Antibody Fv design against a Bacillota DUF370 protein

The target is a DUF370 domain-containing protein from a Bacillota bacterium, possibly a single domain of it: MFLHLGGSTIIPAEEVIMILDLKSARQSKITMELISLLEAEGMIAEASPGVHKSLTITDDKAYLSPISSVTLKNRLHFWLGSEKEG

The starting Fv, numbered sequentially along each chain, is: VH: EVQLVESGGGLVQPGRSLRLSCTTSGFILRYFEISWFRQAPGKGLEWVGFIQSKKRGGTAEYAAFVKGRFTISRDDSRSIAYLQMTSLKPEDTAVYYCSRQNKLFYAFLYWGQGTLVTVSS VL: DILMTQTPLSLSVTPGQPASISCKSSQSLLNSQGVNLLYWYLQKPGQSPQLLIYEGSDRASGVPERFSGSGSGTDFTLKIRRVEAEDVGVYYCMQKLQDPITFGQGTKVEIK

Computed backbone of the complex, before any changes:
Amino acid sequence: MFLHLGGSTIIPAEEVIMILDLKSARQSKITMELISLLEAEGMIAEASPGVHKSLTITDDKAYLSPISSVTLKNRLHFWLGSEKEG
Amino acid sequence: EVQLVESGGGLVQPGRSLRLSCTTSGFILRYFEISWFRQAPGKGLEWVGFIQSKKRGGTAEYAAFVKGRFTISRDDSRSIAYLQMTSLKPEDTAVYYCSRQNKLFYAFLYWGQGTLVTVSS
Amino acid sequence: DILMTQTPLSLSVTPGQPASISCKSSQSLLNSQGVNLLYWYLQKPGQSPQLLIYEGSDRASGVPERFSGSGSGTDFTLKIRRVEAEDVGVYYCMQKLQDPITFGQGTKVEIK
Repeated sequence: MFLHLGGSTIIPAEEVIMILDLKSARQSKITMELISLLEAEGMIAEASPGVHKSLTITDDKAYLSPISSVTLKNRLHFWLGSEKEG
Repeated sequence: EVQLVESGGGLVQPGRSLRLSCTTSGFILRYFEISWFRQAPGKGLEWVGFIQSKKRGGTAEYAAFVKGRFTISRDDSRSIAYLQMTSLKPEDTAVYYCSRQNKLFYAFLYWGQGTLVTVSS
Repeated sequence: DILMTQTPLSLSVTPGQPASISCKSSQSLLNSQGVNLLYWYLQKPGQSPQLLIYEGSDRASGVPERFSGSGSGTDFTLKIRRVEAEDVGVYYCMQKLQDPITFGQGTKVEIK
């Protein structure tokens, strides 16, 4: 199943390692230095241009999304719950 | 480390053309848009325009006061963005800066040192 | 175009004293997510602009805590709690809500 990150960006839900709240991450100097280095190397993709609320980390890349980490986590939780009902 | 270096500025006569270069390093240019700003001597900052990353379409947008006279382009394989200026006027006299945003802050965090363009008889 | 008006245009401050700069926009700078797309830059003499504050109130990395941004919508303030000699330069507010990106006129801060 797939997780919608905004715009036309859709990733396989099973590839998600973690979802970070960007406001909280931006308060950590070490975290922001690492993320900015990954950005420079092309390891961070934008789901859509503009202001972002969350960073979704996968095996391959990290994705900046305008959708909140809470919303994305709820979507992921609902997807996992729906599969178990089957 | 992220670096941008503008070059190509100088003294030119009104009506002539000049091409500025923004040479980039410390990041893979193809993933980023590049913006141009200018600052006339003793004056404030003005936005000139920008060029999208190739992934976003690779098109450019311009401020009204330069539209039709300036062209922004990019050569991602060489890590260079360009500002082609034509039909230069004395009011185009300024220090020209290129800048790259940091996507996490949605802000212009990285700036070059600037290159001076003087348009005078 | 969004007009950005800064006051004062010039400010002379004794070291260790506070400074306050106002920026007013001709329309709200809140985007659809409720984020103020208002930024503060410092341009020190002979240097390129450096980012101080993004999204109205958040300090960029490495910016001292004496700098704070506040306000929302159309009215914004940059405060320097205790001005230091290294804070000399021209301060600009900038909006990124819509193209063309526009700046305030600048506020020159000097030590007296």

All structures and outcomes here are computed predictions, and none has been measured.

The first candidate changes heavy glutamine 101 to leucine, and computed binding is essentially unchanged. Neither side chain at this CDR-H3 position keeps steady contact with the target. The starting design remains the incumbent.

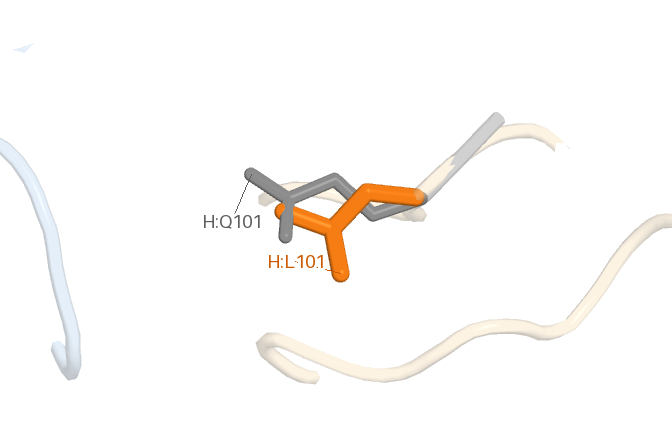
Heavy glutamine 101 to leucine, with the old side chain gray and the new one orange; target residues, blue in these close-ups, are too distant to appear. Only one of the repeated predictions is pictured each time, with dashes for its possible hydrogen bonds; the text follows the consensus of the predictions, so the two can differ.

Changing light lysine 96 to leucine gives a large predicted loss. The variant cannot be placed reliably on the target. Lys96, in CDR-L3, has no lasting target contact, so the contacts leave this unexplained.

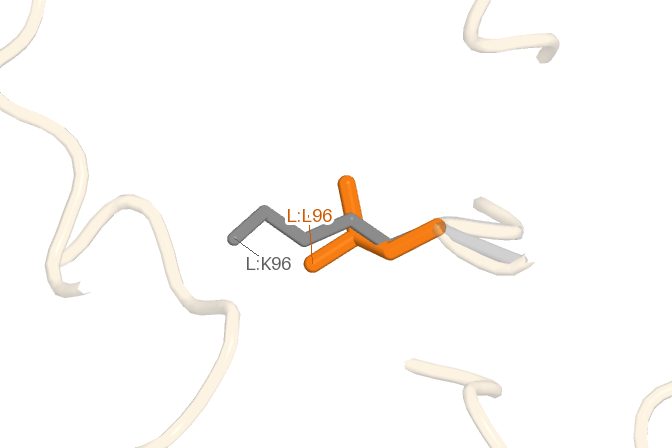
Light lysine 96 to leucine, overlaid on the incumbent's pose, with no target residue nearby.

Heavy phenylalanine 27 to threonine underperforms badly in silico. Phe27, in CDR-H1, rests against target Ala40, whereas the threonine variant has no dependable binding geometry. A small polar side chain may be unable to stand in for the ring.

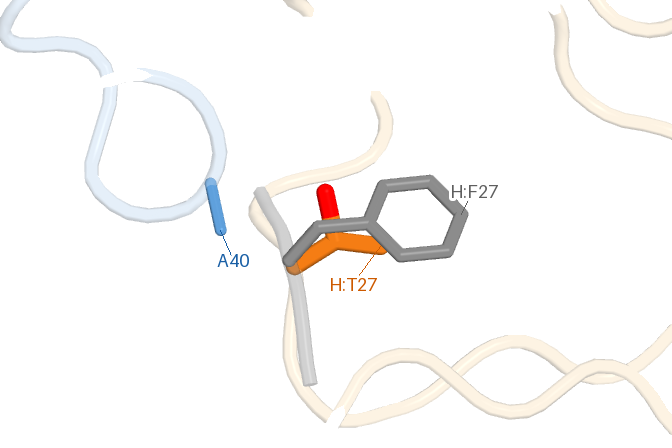
Heavy phenylalanine 27 to threonine, overlaid on the incumbent's pose, beside target Ala40.

The next candidate pairs heavy arginine 56 to asparagine with heavy asparagine 102 to serine, and computed binding goes up. Arg56, in CDR-H2, only grazes target Glu46, Ser48 and Pro49, and asparagine makes no steady contact. Ser102 trades a hydrogen bond to target Glu39 for a faint touch, while heavy Phe32 gains contact with target Ala40. These shifts do not clearly explain the gain, and neither replacement can be credited alone. Both enter the incumbent.

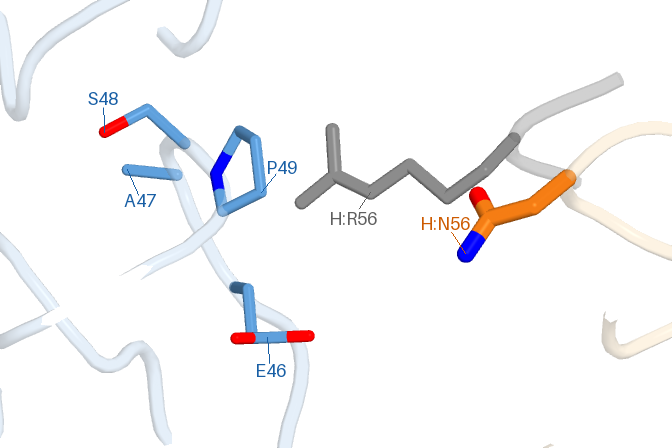
Heavy arginine 56 to asparagine, near target Glu46, Ser48 and Pro49.

Heavy lysine 103 to arginine, together with light valine 35 to threonine, is far inferior by the score. Arg103 keeps the backbone hydrogen bond to target Glu39 and adds a salt bridge to Glu46, but no longer lies against Glu39. In CDR-L1, the more polar Thr35 keeps little of valine's contact with target Val51. Either loss of packing could outweigh the new charge pair.

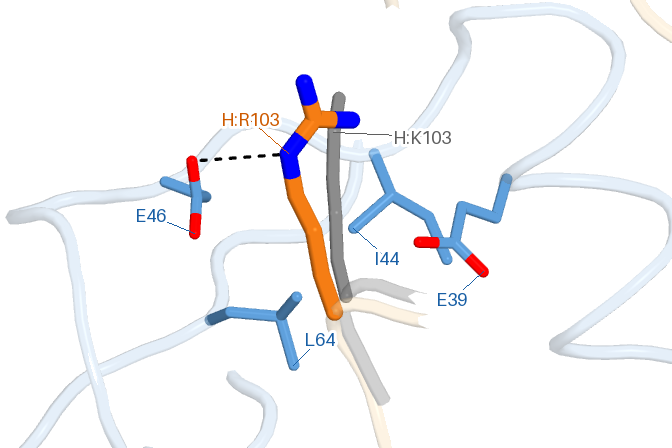
Heavy lysine 103 to arginine, with target Glu39, Ile44, Glu46 and Leu64.

Changing heavy lysine 103 to tryptophan is predicted to destabilize the complex severely. Lysine lies against target Glu39 and Glu46, while the tryptophan variant finds no convincing placement. The rigid indole may not fit among its present neighbours.

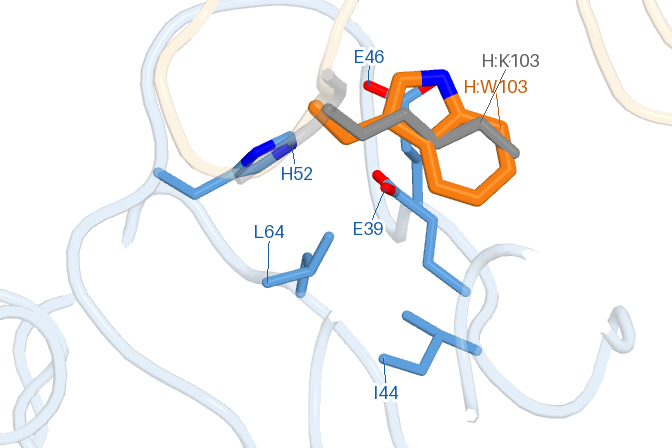
Heavy lysine 103 to tryptophan, with target Glu39, Ile44, Glu46, His52 and Leu64.

With heavy serine 102 to isoleucine, computed binding goes down. The larger, nonpolar side chain reaches target Met32, and the binder shifts. Heavy Tyr31 now meets target Ala40, Phe32 meets Ser36, and Arg100 forms a salt bridge with Glu33. However, heavy Phe27 and Ile28 lose their hold on target Ala40 and Glu41, including a hydrogen bond between backbones. The new contacts apparently do not repay the displacement.

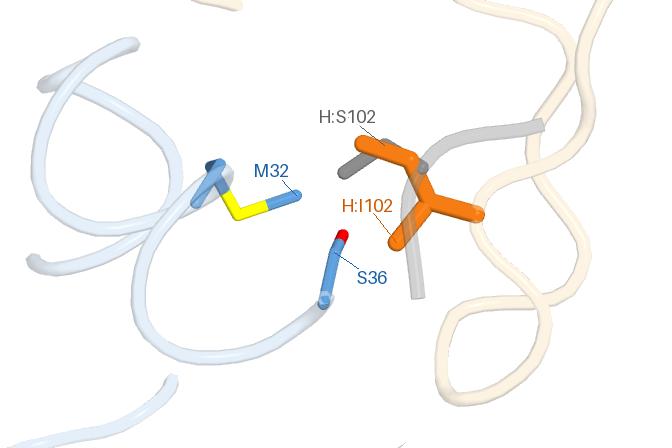
Heavy serine 102 to isoleucine, with the old binder overlaid on the new pose, near target Met32 and Ser36.

Light glutamine 33 to arginine is inferior by the score. In the incumbent, this CDR-L1 glutamine brushes target Val51, Lys53 and Pro66. Arginine settles against Pro66, but may bring an unwelcome positive charge close to Lys53.

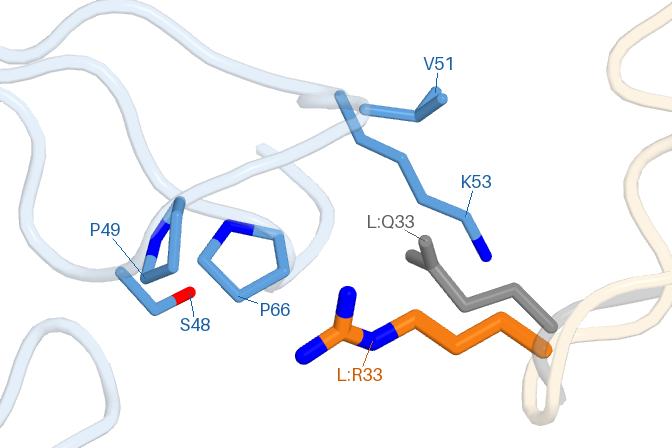
Light glutamine 33 to arginine, with target Val51, Lys53 and Pro66.

A large predicted loss follows from heavy phenylalanine 27 to isoleucine. Isoleucine still touches target Ala40, although heavy Lys103 loses its packing against target Glu39. Taken with the threonine result, this suggests that the ring's size or shape matters, perhaps in supporting the loop.

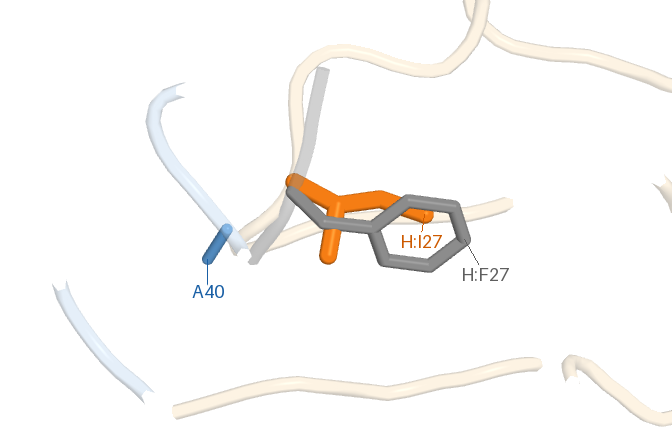
Heavy phenylalanine 27 to isoleucine, beside target Ala40.

The candidate combining light valine 35 to lysine and light glutamate 55 to arginine strongly underperforms in silico. Its position on the target is uncertain. Val35 had covered target Val51, and Glu55, in CDR-L2, had lightly touched Arg26 and Val51. A charge beside a nonpolar residue and an arginine facing another arginine are both plausible causes.

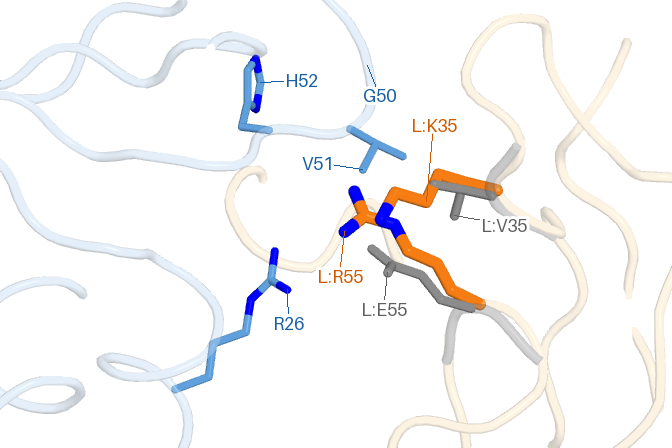
Light valine 35 to lysine and glutamate 55 to arginine, overlaid on the incumbent's pose, near target Arg26 and Val51.

Computed binding drops steeply when heavy phenylalanine 105 to glycine is combined with heavy tyrosine 106 to arginine. Phe105 lies against target Arg26 and Met32, and Tyr106 covers the target's loop at Gly50 and Val51. Removing both CDR-H3 rings probably strips away too much packing surface, and no trustworthy complex emerges.

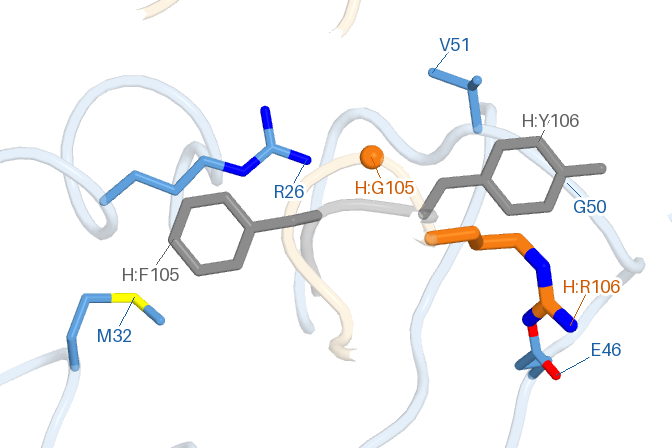
Heavy phenylalanine 105 to glycine and tyrosine 106 to arginine, overlaid on the incumbent's pose, with target Arg26, Met32, Gly50 and Val51.

Heavy phenylalanine 32 to tyrosine, made alongside heavy leucine 104 to valine, is predicted to stabilize the complex. Tyr32 exchanges packing on target Glu39 and Ala40 for a hydrogen bond to Glu39. Val104 keeps the backbone hydrogen bond to target Arg26 and the contacts with Met32 and Ile35, gives up Leu64, and now lies against Leu22 and Arg26. Heavy Phe27 and Ile28 release target Ala40 and Glu41, with Ile28 moving to Gly42. The shorter valine may let CDR-H3 seat more closely, though the two effects are not separated. Both replacements join the incumbent.

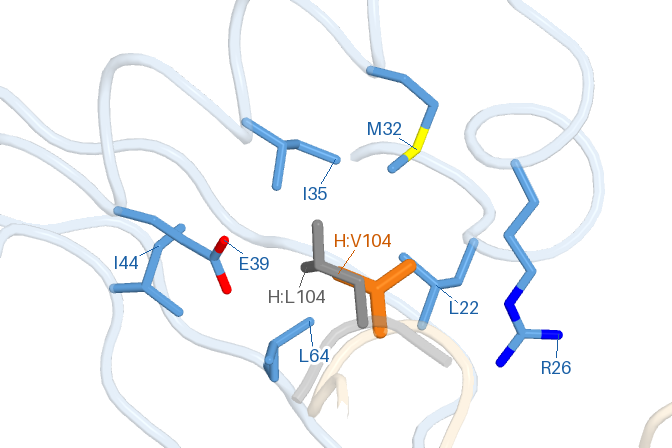
Heavy leucine 104 to valine, among target Leu22, Arg26, Met32, Ile35 and Leu64.

On this background, heavy lysine 103 to tryptophan outperforms the incumbent in silico. Lysine here lies only against target Glu46. Tryptophan spreads over the target's strand residues Ile44, Ala45, Glu46 and Leu64, and hydrogen-bonds to Glu46. Heavy Val104 also reaches target Leu64, while heavy Tyr32 loses its bond to Glu39. Since the same replacement fared badly before, the changes at heavy 32 and 104 seem to have made it viable, perhaps by freeing room for the indole. Trp103 is carried forward.

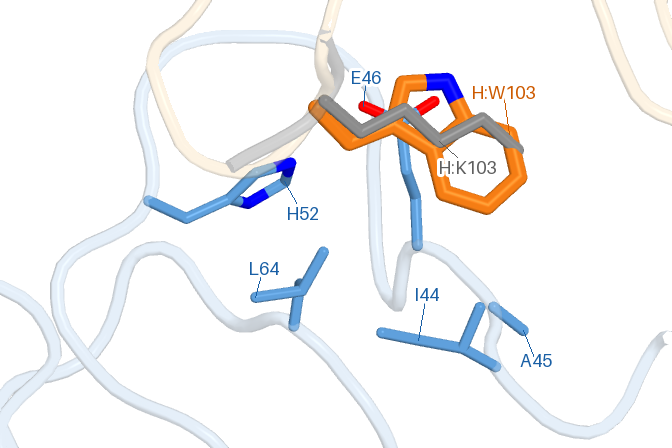
Heavy lysine 103 to tryptophan, with target Ile44, Ala45, Glu46 and Leu64.

Heavy tyrosine 31 to valine plus heavy phenylalanine 105 to tyrosine gives a predicted loss. Val31 does not maintain tyrosine's contact with target Gly42, whereas Tyr105 still meets Arg26 and Met32. Light Tyr54 gains a hydrogen bond to target Arg26, but heavy Val104 loses Leu64. The reduced packing may be responsible, and could stem from either replacement.

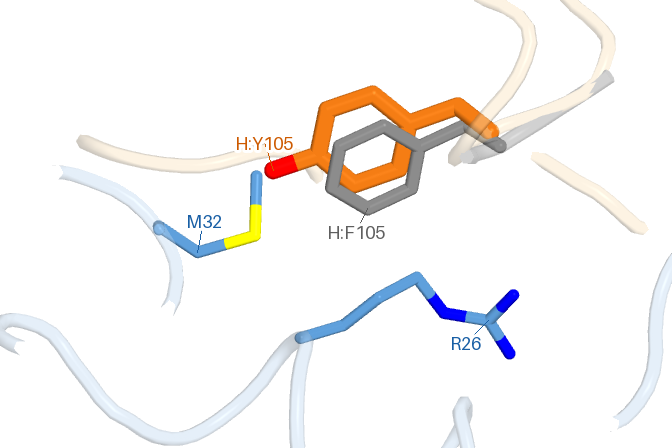
Heavy phenylalanine 105 to tyrosine, beside target Arg26 and Met32.

The combination of heavy isoleucine 28 to arginine and light leucine 37 to tyrosine is markedly inferior by the score. Ile28 had rested on target Gly42, and Leu37 had skimmed Val51. Both new side chains are larger and might crowd the interface, but the predicted arrangement is too uncertain to tell.

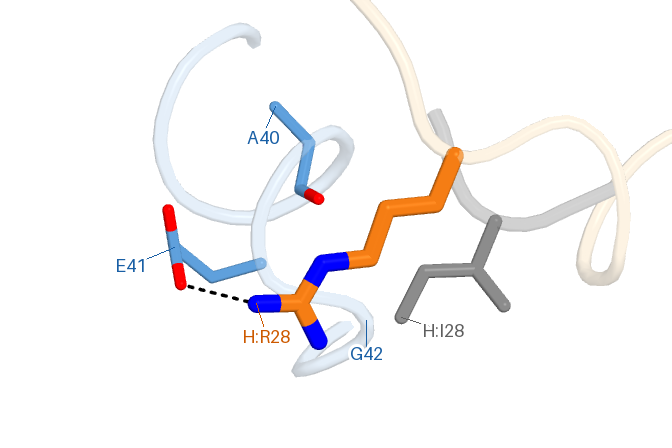
Heavy isoleucine 28 to arginine, near target Ala40, Glu41 and Gly42.

Changing heavy tyrosine 106 to leucine sends computed binding sharply down. Leucine still touches target Gly50 and Val51, and light Gln33 gains contact with Val51 and a hydrogen bond to its backbone. Heavy Trp103, however, loses its hydrogen bond to target Glu46. The flat ring may both cover this loop better and help position the rest of CDR-H3.

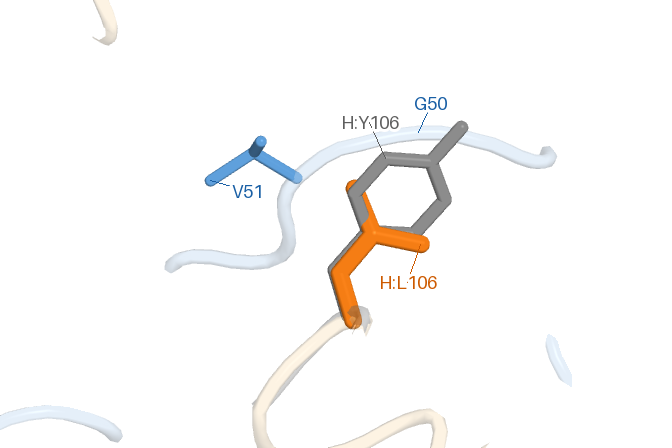
Heavy tyrosine 106 to leucine, against target Gly50 and Val51.

Heavy phenylalanine 105 to tryptophan, paired with light leucine 37 to aspartate, is predicted to destabilize the complex greatly. No credible binding mode is found. Tryptophan may be too large for phenylalanine's place against target Arg26 and Met32, or aspartate may be poorly tolerated beside the nonpolar Val51.

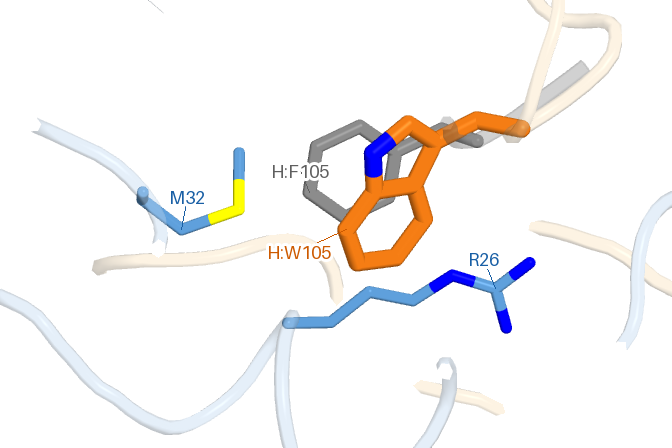
Heavy phenylalanine 105 to tryptophan, overlaid on the incumbent's pose, with target Arg26 and Met32.

The best design carries heavy Tyr32, Asn56, Ser102, Trp103 and Val104 with an unchanged light chain. It far outperforms the start in silico, and its interface is modelled with confidence: VH: EVQLVESGGGLVQPGRSLRLSCTTSGFILRYYEISWFRQAPGKGLEWVGFIQSKKNGGTAEYAAFVKGRFTISRDDSRSIAYLQMTSLKPEDTAVYYCSRQSWVFYAFLYWGQGTLVTVSS VL: DILMTQTPLSLSVTPGQPASISCKSSQSLLNSQGVNLLYWYLQKPGQSPQLLIYEGSDRASGVPERFSGSGSGTDFTLKIRRVEAEDVGVYYCMQKLQDPITFGQGTKVEIK

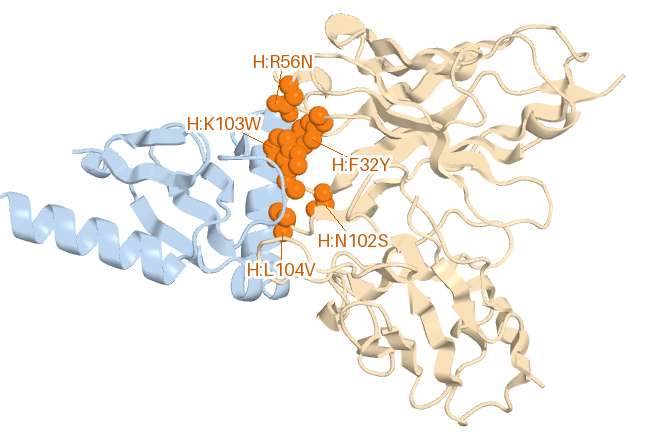
The final complex, with the target pale blue, the binder pale orange and side chains that differ from the start as orange spheres.

The predictions favor a binder that meets this target with a largely nonpolar CDR-H3 tip. Heavy 104 suits a compact valine against target Leu22, Met32, Ile35 and Leu64, with its backbone bonded to Arg26. Heavy 103 favors tryptophan across the target strand from Ile44 to Glu46, but only once Tyr32 and Val104 are present. Phenylalanine at heavy 105 covers target Arg26 and Met32, and tyrosine at 106 covers Gly50 and Val51. Around this core, heavy Arg100 pairs with target Glu39, light Glu55 and Tyr54 engage Arg26, and heavy Ile28 and Tyr31 lie on Gly42.

The predictions disfavor removing the rings at heavy 27 and 106, putting isoleucine at heavy 102, and adding positive charge to the light chain near target Arg26, Val51 and Lys53. They also argue against leucine for light Lys96, despite its lack of steady target contact.